Sequence changes in a small helical binder for a thioredoxin-like fold protein

The target is a thioredoxin-like fold domain-containing protein from the PVC group of bacteria.

Target sequence: MLVWSVLAQGKSPDWSSKSNVVTTVATDKIPSSWFYKAKGYEKALELQKETGADIFIVFTRDVPTDQKGLCEWFQQKSLENNKVKKYLKNYLRVEIPLPANPDCQKLAEQFQVGKCPAVFIVQPKGWKQYCKVFSWDNKKPELIEPEALIDSFRTRSSSWYSMQDSESKQ

Starting binder sequence: SIEELEEKIFKILQRELAKALLAGDNKKAEQFKKALLKLIKKAPTKEEKGQKIQDVVNVLEMNDVDEKLIKEVVRYFKRELQ

Predicted complex (target, then binder):
């Protein structure tokens, strides 16, 4: 069941054709900390031009209580998992707390964020891909296993991110 | 501007398609798919059409629309854009 979103997107369908140009990512220029709010996203976009890195963006919300709980659960279990944390170091990481301020709300509208947490990967050409971070089997949310979550992020990212795994397995 | 209005309509149609699919309302879903297709066809390049299709997929996934239904929507768009 966790496999459906990973497998559905592990194949690069024609309609989601990414650039076939091999990109480079200047990993030494990626900050160790997260960018915050809409102004943080603007800074991440500028640094994306310099580094070639994809952006990992998370929209969070404190209300209603169930969404707050899902946001905390995702942050505490998935983002703090050592493998996921290490994998995400090569991304420009952004958190958009909602509603925070008008610019954050406008950004959420641009991404058409509904329920939080909402995760997207934004590629340098502006392609954004939504990442499911829970499985909803039996109408209840379950965390996606770290390795499957990383695979899901990788398949939604620019090609550089897939090529790093091939090299590391050799 | 007309372009800004079309973008707002495009976003509304995406959400309405998701609602129709979740409700099993096939007539509304067909209407919204056709309206979305008209706007996707206006994009000048294959790459821009692909980005708009991906925007639709994002909204459907965000609203927990079944993967099988999402694939059918994408298949419809690809056939009609050939």
């Amino acid at each position: 069941m966790l496999v459906w979103s990973v497998l559905a997107q592990g194949k690069s369908p024609d309609w989601s054709s990414k650039s076939n140009v091999v990109t480079t990512v200047a990993t030494d220029k990626i900050p160790s900390s997260w960018f915050y709010k809409a102004k943080g996203y603007e800074k991440a976009l500028e640094l994306q031009k310099e580094t070639g890195a994809d952006i990992f963006i998370v929209f969070t919300r404190d209300v209603p209580t169930d969404q707050k709980g899902l946001c905390e659960w995702f942050q505490q279990k998935s983002l703090e998992n050592n493998k996921v944390k290490k994998y995400l170091k090569n991304y420009l990481r952004v958190e958009i707390p909602l509603p925070a301020n008008p610019d954050c709300q406008k950004l959420a509208e641009q991404f058409q964020v509904g329920k939080c947490p909402a995760v997207f990967i934004v590629q340098p050409k502006g392609w954004k891909q939504y990442c499911k971070v829970f499985s909803w089997d039996n109408k209840k949310p379950e965390l996606i296993e770290p390795e499957a979550l990383i695979d899901s992020f990788r398949t939604r990212s620019s090609s550089w991110y897939s090529m790093q795994d091939s090299e590391s397995k050799q | 501007s007309i372009e800004e209005l079309e973008e707002k309509i495009f976003k509304i149609l995406q959400r309405e398609l998701a609602k129709a699919l979740l409700a099993g309302d096939n007539k509304k879903a067909e209407q919204f798919k056709k309206a979305l297709l008209k706007l996707i066809k206006k994009a000048p390049t294959k790459e821009e059409k692909g980005q708009k299709i991906q925007d639709v997929v994002n909204v459907l996934e965000m609203n927990d629309v079944d993967e099988k239904l999402i694939k059918e929507v994408v298949r419809y768009f690809k056939r009609e854009l050939q």

The structures here are computed models, and each change in binding was judged by a structure prediction model's view of the interface, with nothing measured in the lab.

1. Provided E47→R, E61→K and D64→R are present, the binder's hold on the target is predicted to loosen, and by a large margin. In the starting design, E47 on helix 3 forms a salt bridge with the target's K125, and D64, in the loop after that helix, forms another with the target's K132. E61, near the end of helix 3, lies against the target's Y130. After the swaps, R47 sits over K125 with the same charge, K61 still touches Y130 but comes close to the target's R156, and R64 lies near K115 while resting on W136. The binder also shifts in its modelled pose. The likely reason is charge: this face of the target is rich in lysine and arginine, and three new positive side chains would be repelled by it. The three swaps came together, so the loss can't be divided among them. The working design remains the starting one.

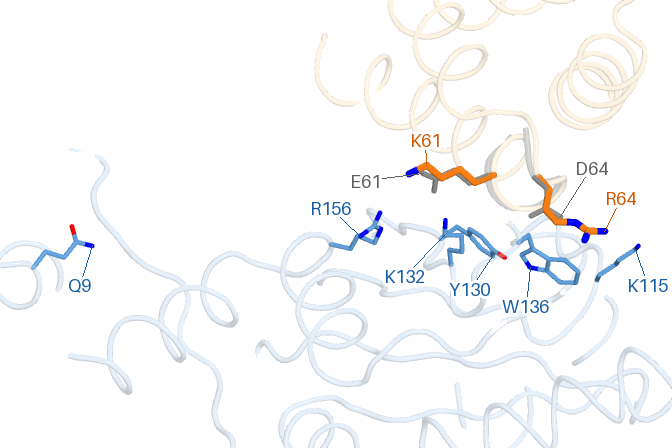
Close-up of E61→K and D64→R, with the old side chains in gray, the new ones in orange and the target's residues, including K115, Y130, K132, W136 and R156, in blue. The close-ups each come from a single predicted structure, whose polar contacts are dashed; the discussion ignores those that don't recur across predictions.

2. The binder is altered by K11→E, E61→F and V74→I. Its grip on the target is thereby loosened, again by a large margin in the prediction. K11 on helix 1 rests on the target's Q112, and E11 still does. E61 lies against the target's Y130, and so does F61, now ring against ring. V74 on helix 4 touches the target's W15, a contact that I74 doesn't keep, and the whole pose moves. One lost contact at W15 seems too little to account for so large a drop, and the contacts don't show which swap matters most. The working design is unchanged.

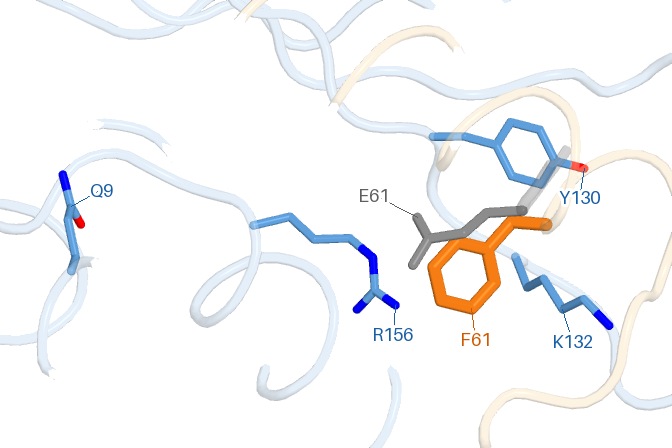
Close-up of E61→F with the target's Q9, Y130, K132 and R156.

3. It is binding to the target that is assessed for the N58→Y variant; the variant is predicted to bind far less strongly than the working design. N58 sits in the middle of the helix 3 contact surface. Its side chain hydrogen-bonds to the backbone of the target's K128 and Y130, and it also packs against Q129 and Y130. With tyrosine there, the model no longer places the binder with any confidence, so there are no new contacts to read. A plausible reason is size: an aromatic ring is much bulkier than the small amide it replaces. This swap was made alone, so the predicted loss belongs to it. The working design keeps N58.

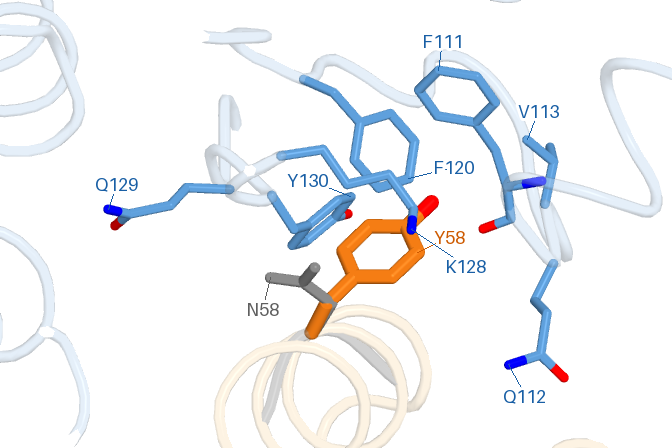
Close-up of N58→Y, with the variant laid onto the earlier design's pose, and the target's F111, Q112, V113, F120, K128, Q129 and Y130.

4. Binding to the target after E47→T, M62→W and K78→I: greatly reduced, as far as the prediction can tell. E47 pairs with the target's K125. M62, near the end of helix 3, packs on the target's Q112, F120 and Y130. K78 on helix 4 only grazes P13 and W15. The model finds no trustworthy placement for the variant, so what the new side chains do can't be described. Threonine carries no charge and can't replace the salt bridge to K125, which may contribute, but the three swaps can't be told apart. The working design stands.

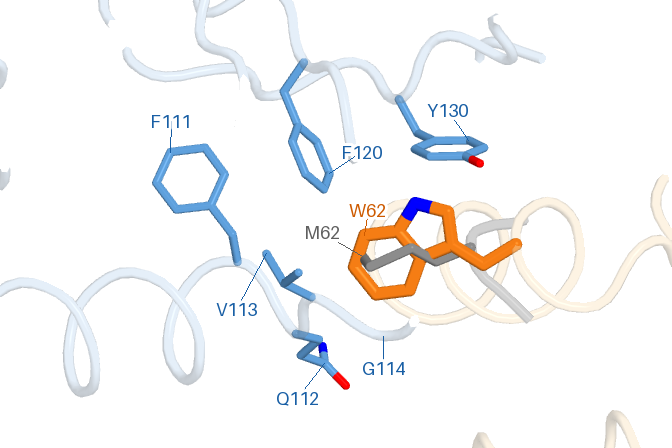
Close-up of M62→W with the target's F111, Q112, V113, G114, F120 and Y130.

5. Affinity of the binder for the target following E67→F, with the working design as reference, is predicted to be maintained. E67 is on helix 4 and has no lasting contact with the target. F67 does find one, resting on the target's L7, and the pose shifts somewhat. Two hydrophobic side chains meeting would normally be welcome, yet no net gain is predicted, perhaps because the shift costs as much as the contact brings. With nothing gained, the swap isn't carried forward.

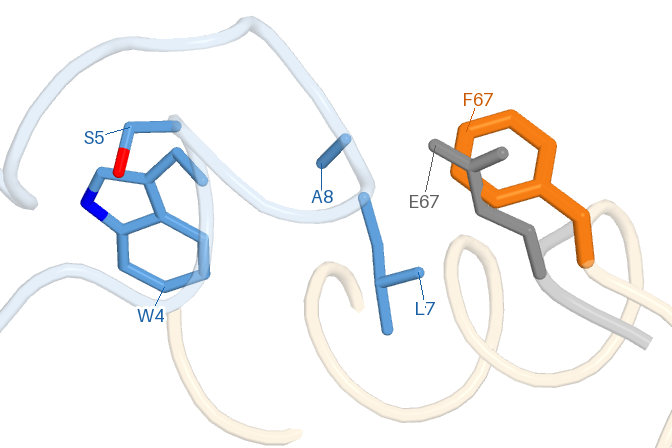
Close-up of E67→F with the target's W4, S5, L7 and A8.

6. Provided K11→A, D55→S and M62→Q are present, the binder's hold on the target is predicted to tighten. On helix 1, A11 only grazes the target's Q112, where K11 had packed on it. On helix 3, S55 gives up the salt bridge that D55 made with the target's K128, and lightly touches Q112 instead. The clearest new contact is at position 62. M62 packed on Q112, F120 and Y130, while the side chain of Q62 hydrogen-bonds to the backbone of the target's Q112 and G114 and still rests on Y130. The unchanged N58 also gains a contact with F120. Glutamine's polar amide probably suits the exposed backbone here better than methionine's greasy chain, though the three swaps came together and none can be credited alone. All three are carried forward, so the working design now has A11, S55 and Q62.

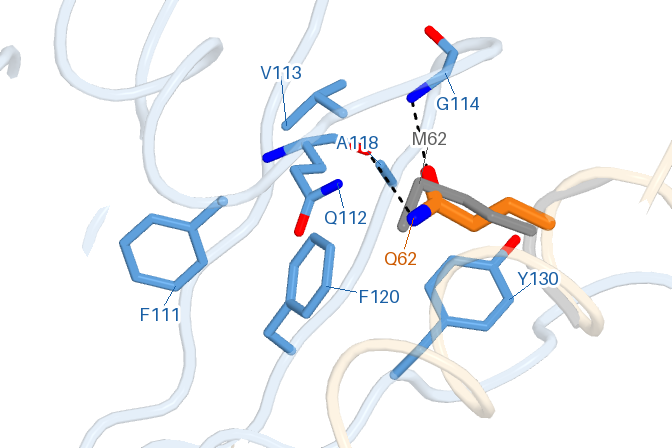
Close-up of M62→Q with the target's F111, Q112, V113, G114, A118, F120 and Y130.

7. The binder is altered by A11→E, E47→Y and E61→N. Its grip on the target is thereby much loosened, according to the prediction. E11 touches the target's Q112 as lightly as A11 does, and N61 stays on Y130 as E61 did. The larger change is at position 47. In the new working design, E47 only brushes the target's K125 and W127, whereas Y47 hydrogen-bonds to the backbone of K125 and packs on W127. Those are the very contacts that Q51, one turn along helix 3, was making, and Q51 loses both as the pose shifts. The bulky tyrosine thus seems to displace a neighbor more than it adds, though the other two swaps may share in the loss. The working design is kept.

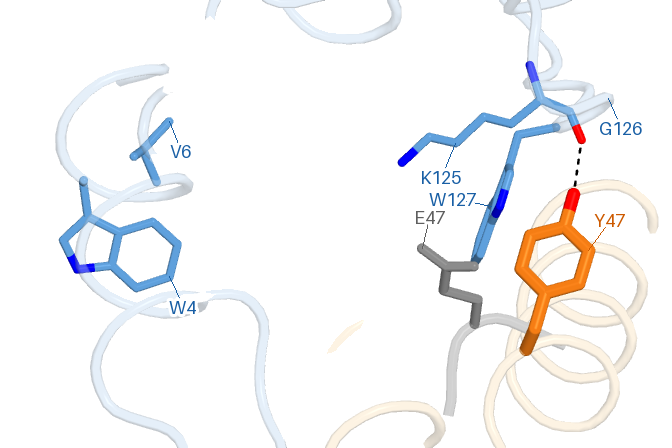
Close-up of E47→Y with the target's W4, V6, K125, G126 and W127.

8. It is binding to the target that is assessed for the Q14→N variant; the variant is predicted to bind more strongly than the working design. Position 14 is on helix 1, facing the target's Q112. Q14 hydrogen-bonds to Q112, and N14 does the same. Asparagine carries the same amide on a shorter side chain, so the chemistry is kept and only the reach changes. The listed contacts don't explain the gain, but the swap was made alone and the predicted improvement is its own. N14 joins the working design.

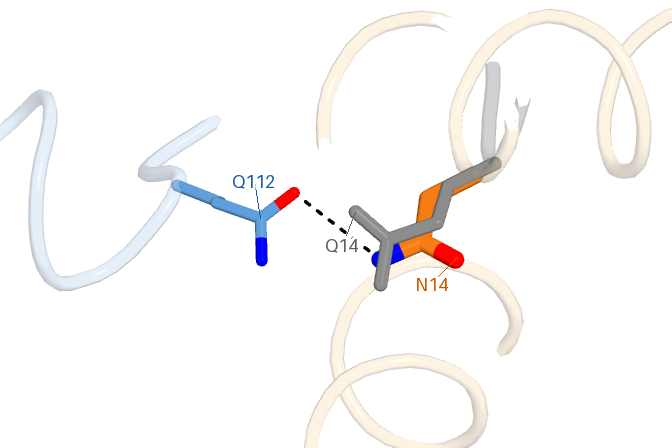
Close-up of Q14→N with the target's Q112.

9. Binding to the target after K68→E: unchanged, tentatively, in the prediction. Position 68 is on helix 4, and neither the lysine nor the glutamate has a steady contact with the target. The swap reverses a charge, but at a place too far from the interface, it seems, for that to matter. The working design keeps K68.

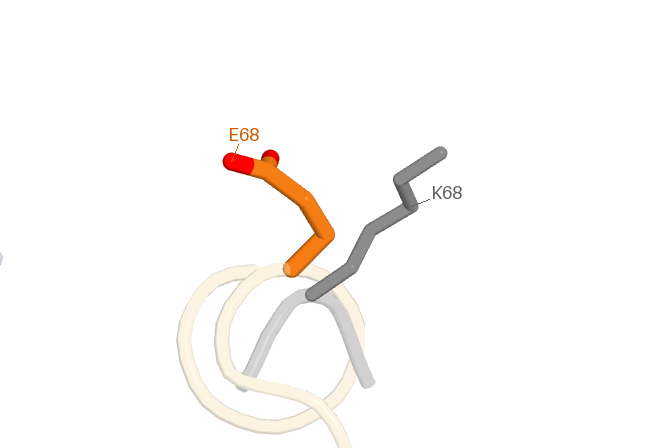
Close-up of K68→E, with no target residue near enough to be drawn.

10. Affinity of the binder for the target following L5→R, K46→D and Q51→R, with the working design as reference, is predicted to stay about the same. Position 5 on helix 1 has no steady contact with the target before or after. At the start of helix 3, K46 only grazes the target's W15, while D46 packs on both P13 and W15. Q51 hydrogen-bonds through its side chain to the backbone of the target's K125 and packs on W127. R51 keeps both contacts and adds G126. Arginine, like glutamine, is long and polar, which probably lets it do the same job. Small effects of opposite sign could be hidden in a set of three. The swaps are not carried forward.

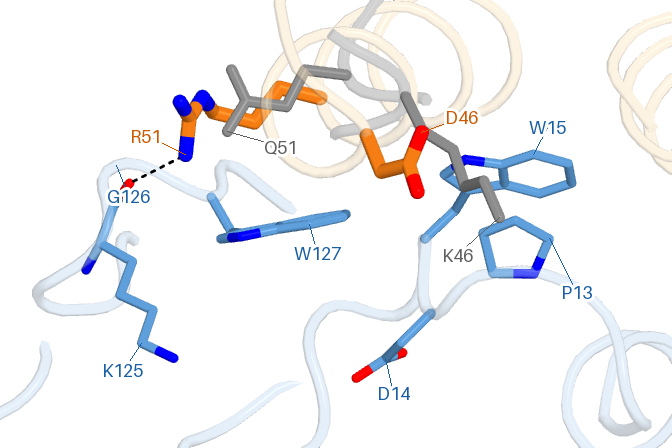
Close-up of Q51→R and K46→D with the target's P13, D14, W15, K125, G126 and W127.

11. Provided A11→V, G50→S and E61→N are present, the binder's hold on the target is predicted to loosen plainly. V11 packs on the target's Q112, as A11 does in the working design. G50 on helix 3 only brushes the target's W127, and S50 rests on it more firmly. N61 keeps E61's place against Y130 and also touches K132. On paper nothing is lost, so the contacts don't explain the result. One possibility is that position 61 misses its negative charge, with the target's K132 and R156 nearby. The working design is unchanged.

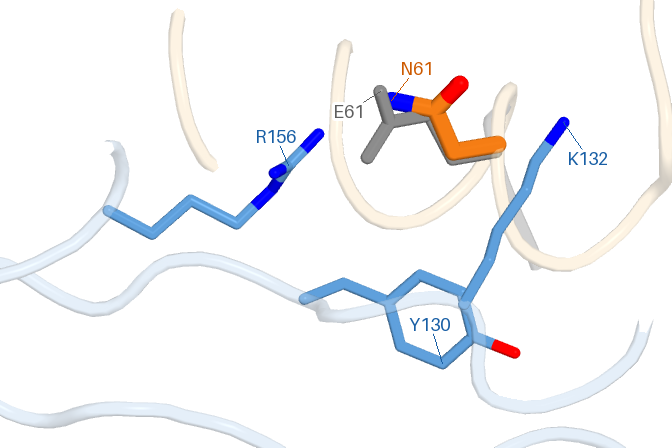
Close-up of E61→N with the target's Y130, K132 and R156.

12. The binder is altered by N14→D, E47→Q and Q62→L. Its grip on the target is thereby loosened by a large margin, the model predicts. Before the swaps, N14 hydrogen-bonds to the target's Q112, E47 brushes K125 and W127, and Q62 holds the backbone of Q112 and G114 while resting on Y130. Afterward the model has no reliable placement to offer. Leucine can't form hydrogen bonds through its side chain, so the hold on the Q112 and G114 backbone would be lost, which may be part of the cause. The set doesn't separate the three. The working design stays as it was.

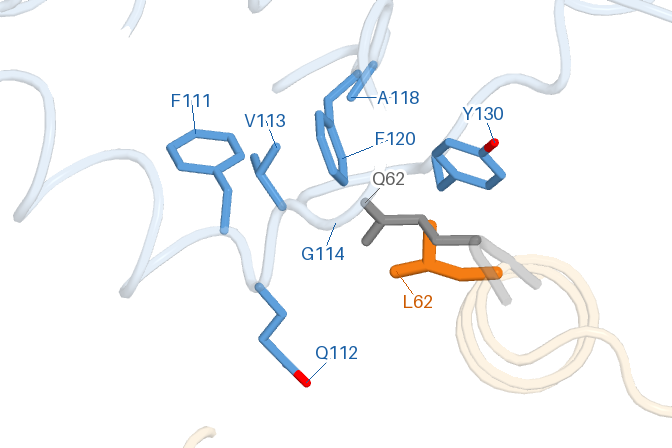
Close-up of Q62→L with the target's F111, Q112, V113, G114, A118, F120 and Y130.

13. It is binding to the target that is assessed for the variant with N14→L, G50→T and Q62→M; the variant is predicted to bind far less strongly than the working design. L14 merely grazes the target's Q112, where N14 had a hydrogen bond. T50 gains a contact with W127. M62 packs on Q112, F120 and Y130, just as methionine did in the starting design, but gives up the hydrogen bonds to the backbone of Q112 and G114. The pose shifts, and with it go A11's contact with Q112, Q54's with W127 and S55's hydrogen bond to Q112. Two polar side chains have become hydrophobic where the target offers polar partners, which probably hurts, though the swaps can't be judged singly. N14, G50 and Q62 remain.

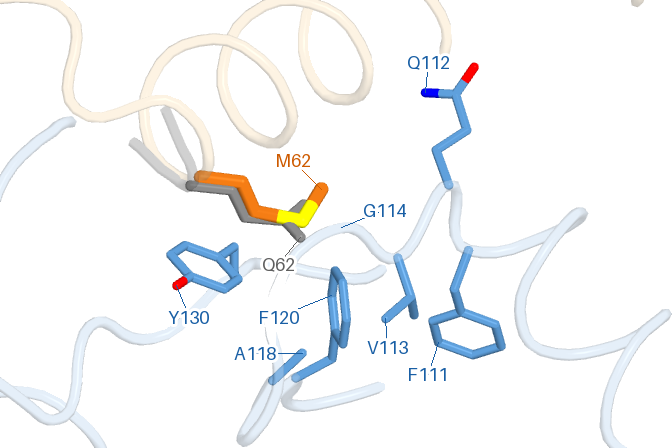
Close-up of Q62→M with the target's F111, Q112, V113, G114, A118, F120 and Y130.

14. Binding to the target after N58→F: greatly reduced, by the model's estimate. N58 now packs on the target's F120, Q129 and Y130, and its side chain still hydrogen-bonds to the backbone of K128 and Y130. With phenylalanine, no dependable placement emerges. Tyrosine at this position, which does have a polar group, met the same fate, so the bulk of the ring is the likelier common cause. The swap was made alone, and the working design keeps N58.

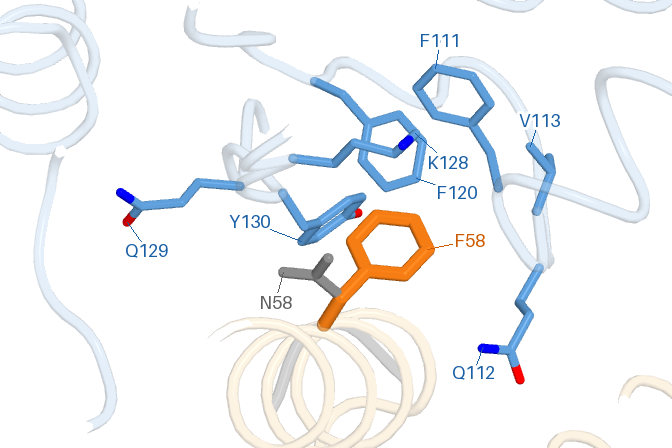
Close-up of N58→F, with the variant laid onto the earlier design's pose, and the target's F111, Q112, V113, F120, K128, Q129 and Y130.

15. Affinity of the binder for the target following I53→V, with the working design as reference, is predicted to be maintained. I53 on helix 3 just grazes the target's W15, and V53 has no steady contact at all. Valine is only slightly smaller and equally hydrophobic, so little changes at a position that contributed little. I53 stays.

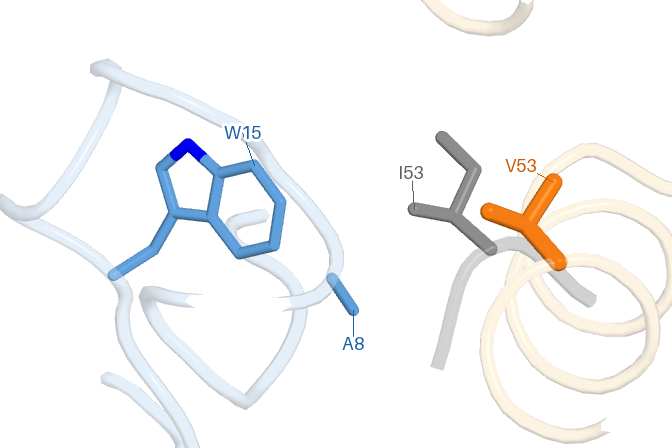
Close-up of I53→V with the target's A8 and W15.

The best design overall is therefore the one reached at step 8, the starting sequence with K11→A, Q14→N, D55→S and M62→Q. It is predicted to bind far better than the start.

Final binder sequence: SIEELEEKIFAILNRELAKALLAGDNKKAEQFKKALLKLIKKAPTKEEKGQKIQSVVNVLEQNDVDEKLIKEVVRYFKRELQ

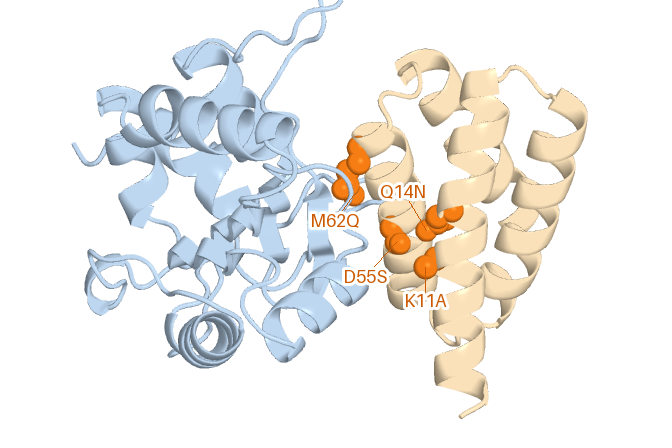
The whole final complex, with the target in pale blue, the binder in pale orange and the side chains that differ from the start as orange spheres.

What this target wants, as far as the predictions go, is a polar helix 3 lying along its Q112 to G114 loop and its K125 to Y130 strand, with helix 1 adding support at Q112. Position 58 is the firmest lesson: they favor a small amide, asparagine, that can reach the backbone of K128 and Y130, and each aromatic ring tried there alone was heavily penalized. At position 14, asparagine is favored over glutamine, also from a swap made alone, while aspartate and leucine appeared only in losing sets.

The other lessons come from combined swaps and are less certain. Position 62 seems to want glutamine, which holds the backbone of Q112 and G114; tryptophan, leucine and methionine there all came in sets that fared much worse. Position 51 wants a long polar side chain for the K125 backbone and W127, and arginine seems to serve about as well as glutamine. Positions 47 and 61 are best left as glutamate, since every set that replaced either one lost ground. D64 is worth keeping for its salt bridge with K132. Small residues, A11 and S55, arrived with an improvement, and the loss of D55's salt bridge in that set shows that not every acid is needed.

The predictions advise against adding positive charge near K125, K132 and R156 without a compensating contact, and against bulky or hydrophobic side chains where an amide now meets the target's backbone. Positions 53, 67 and 68 look tolerant, with little to gain from the swaps tried there.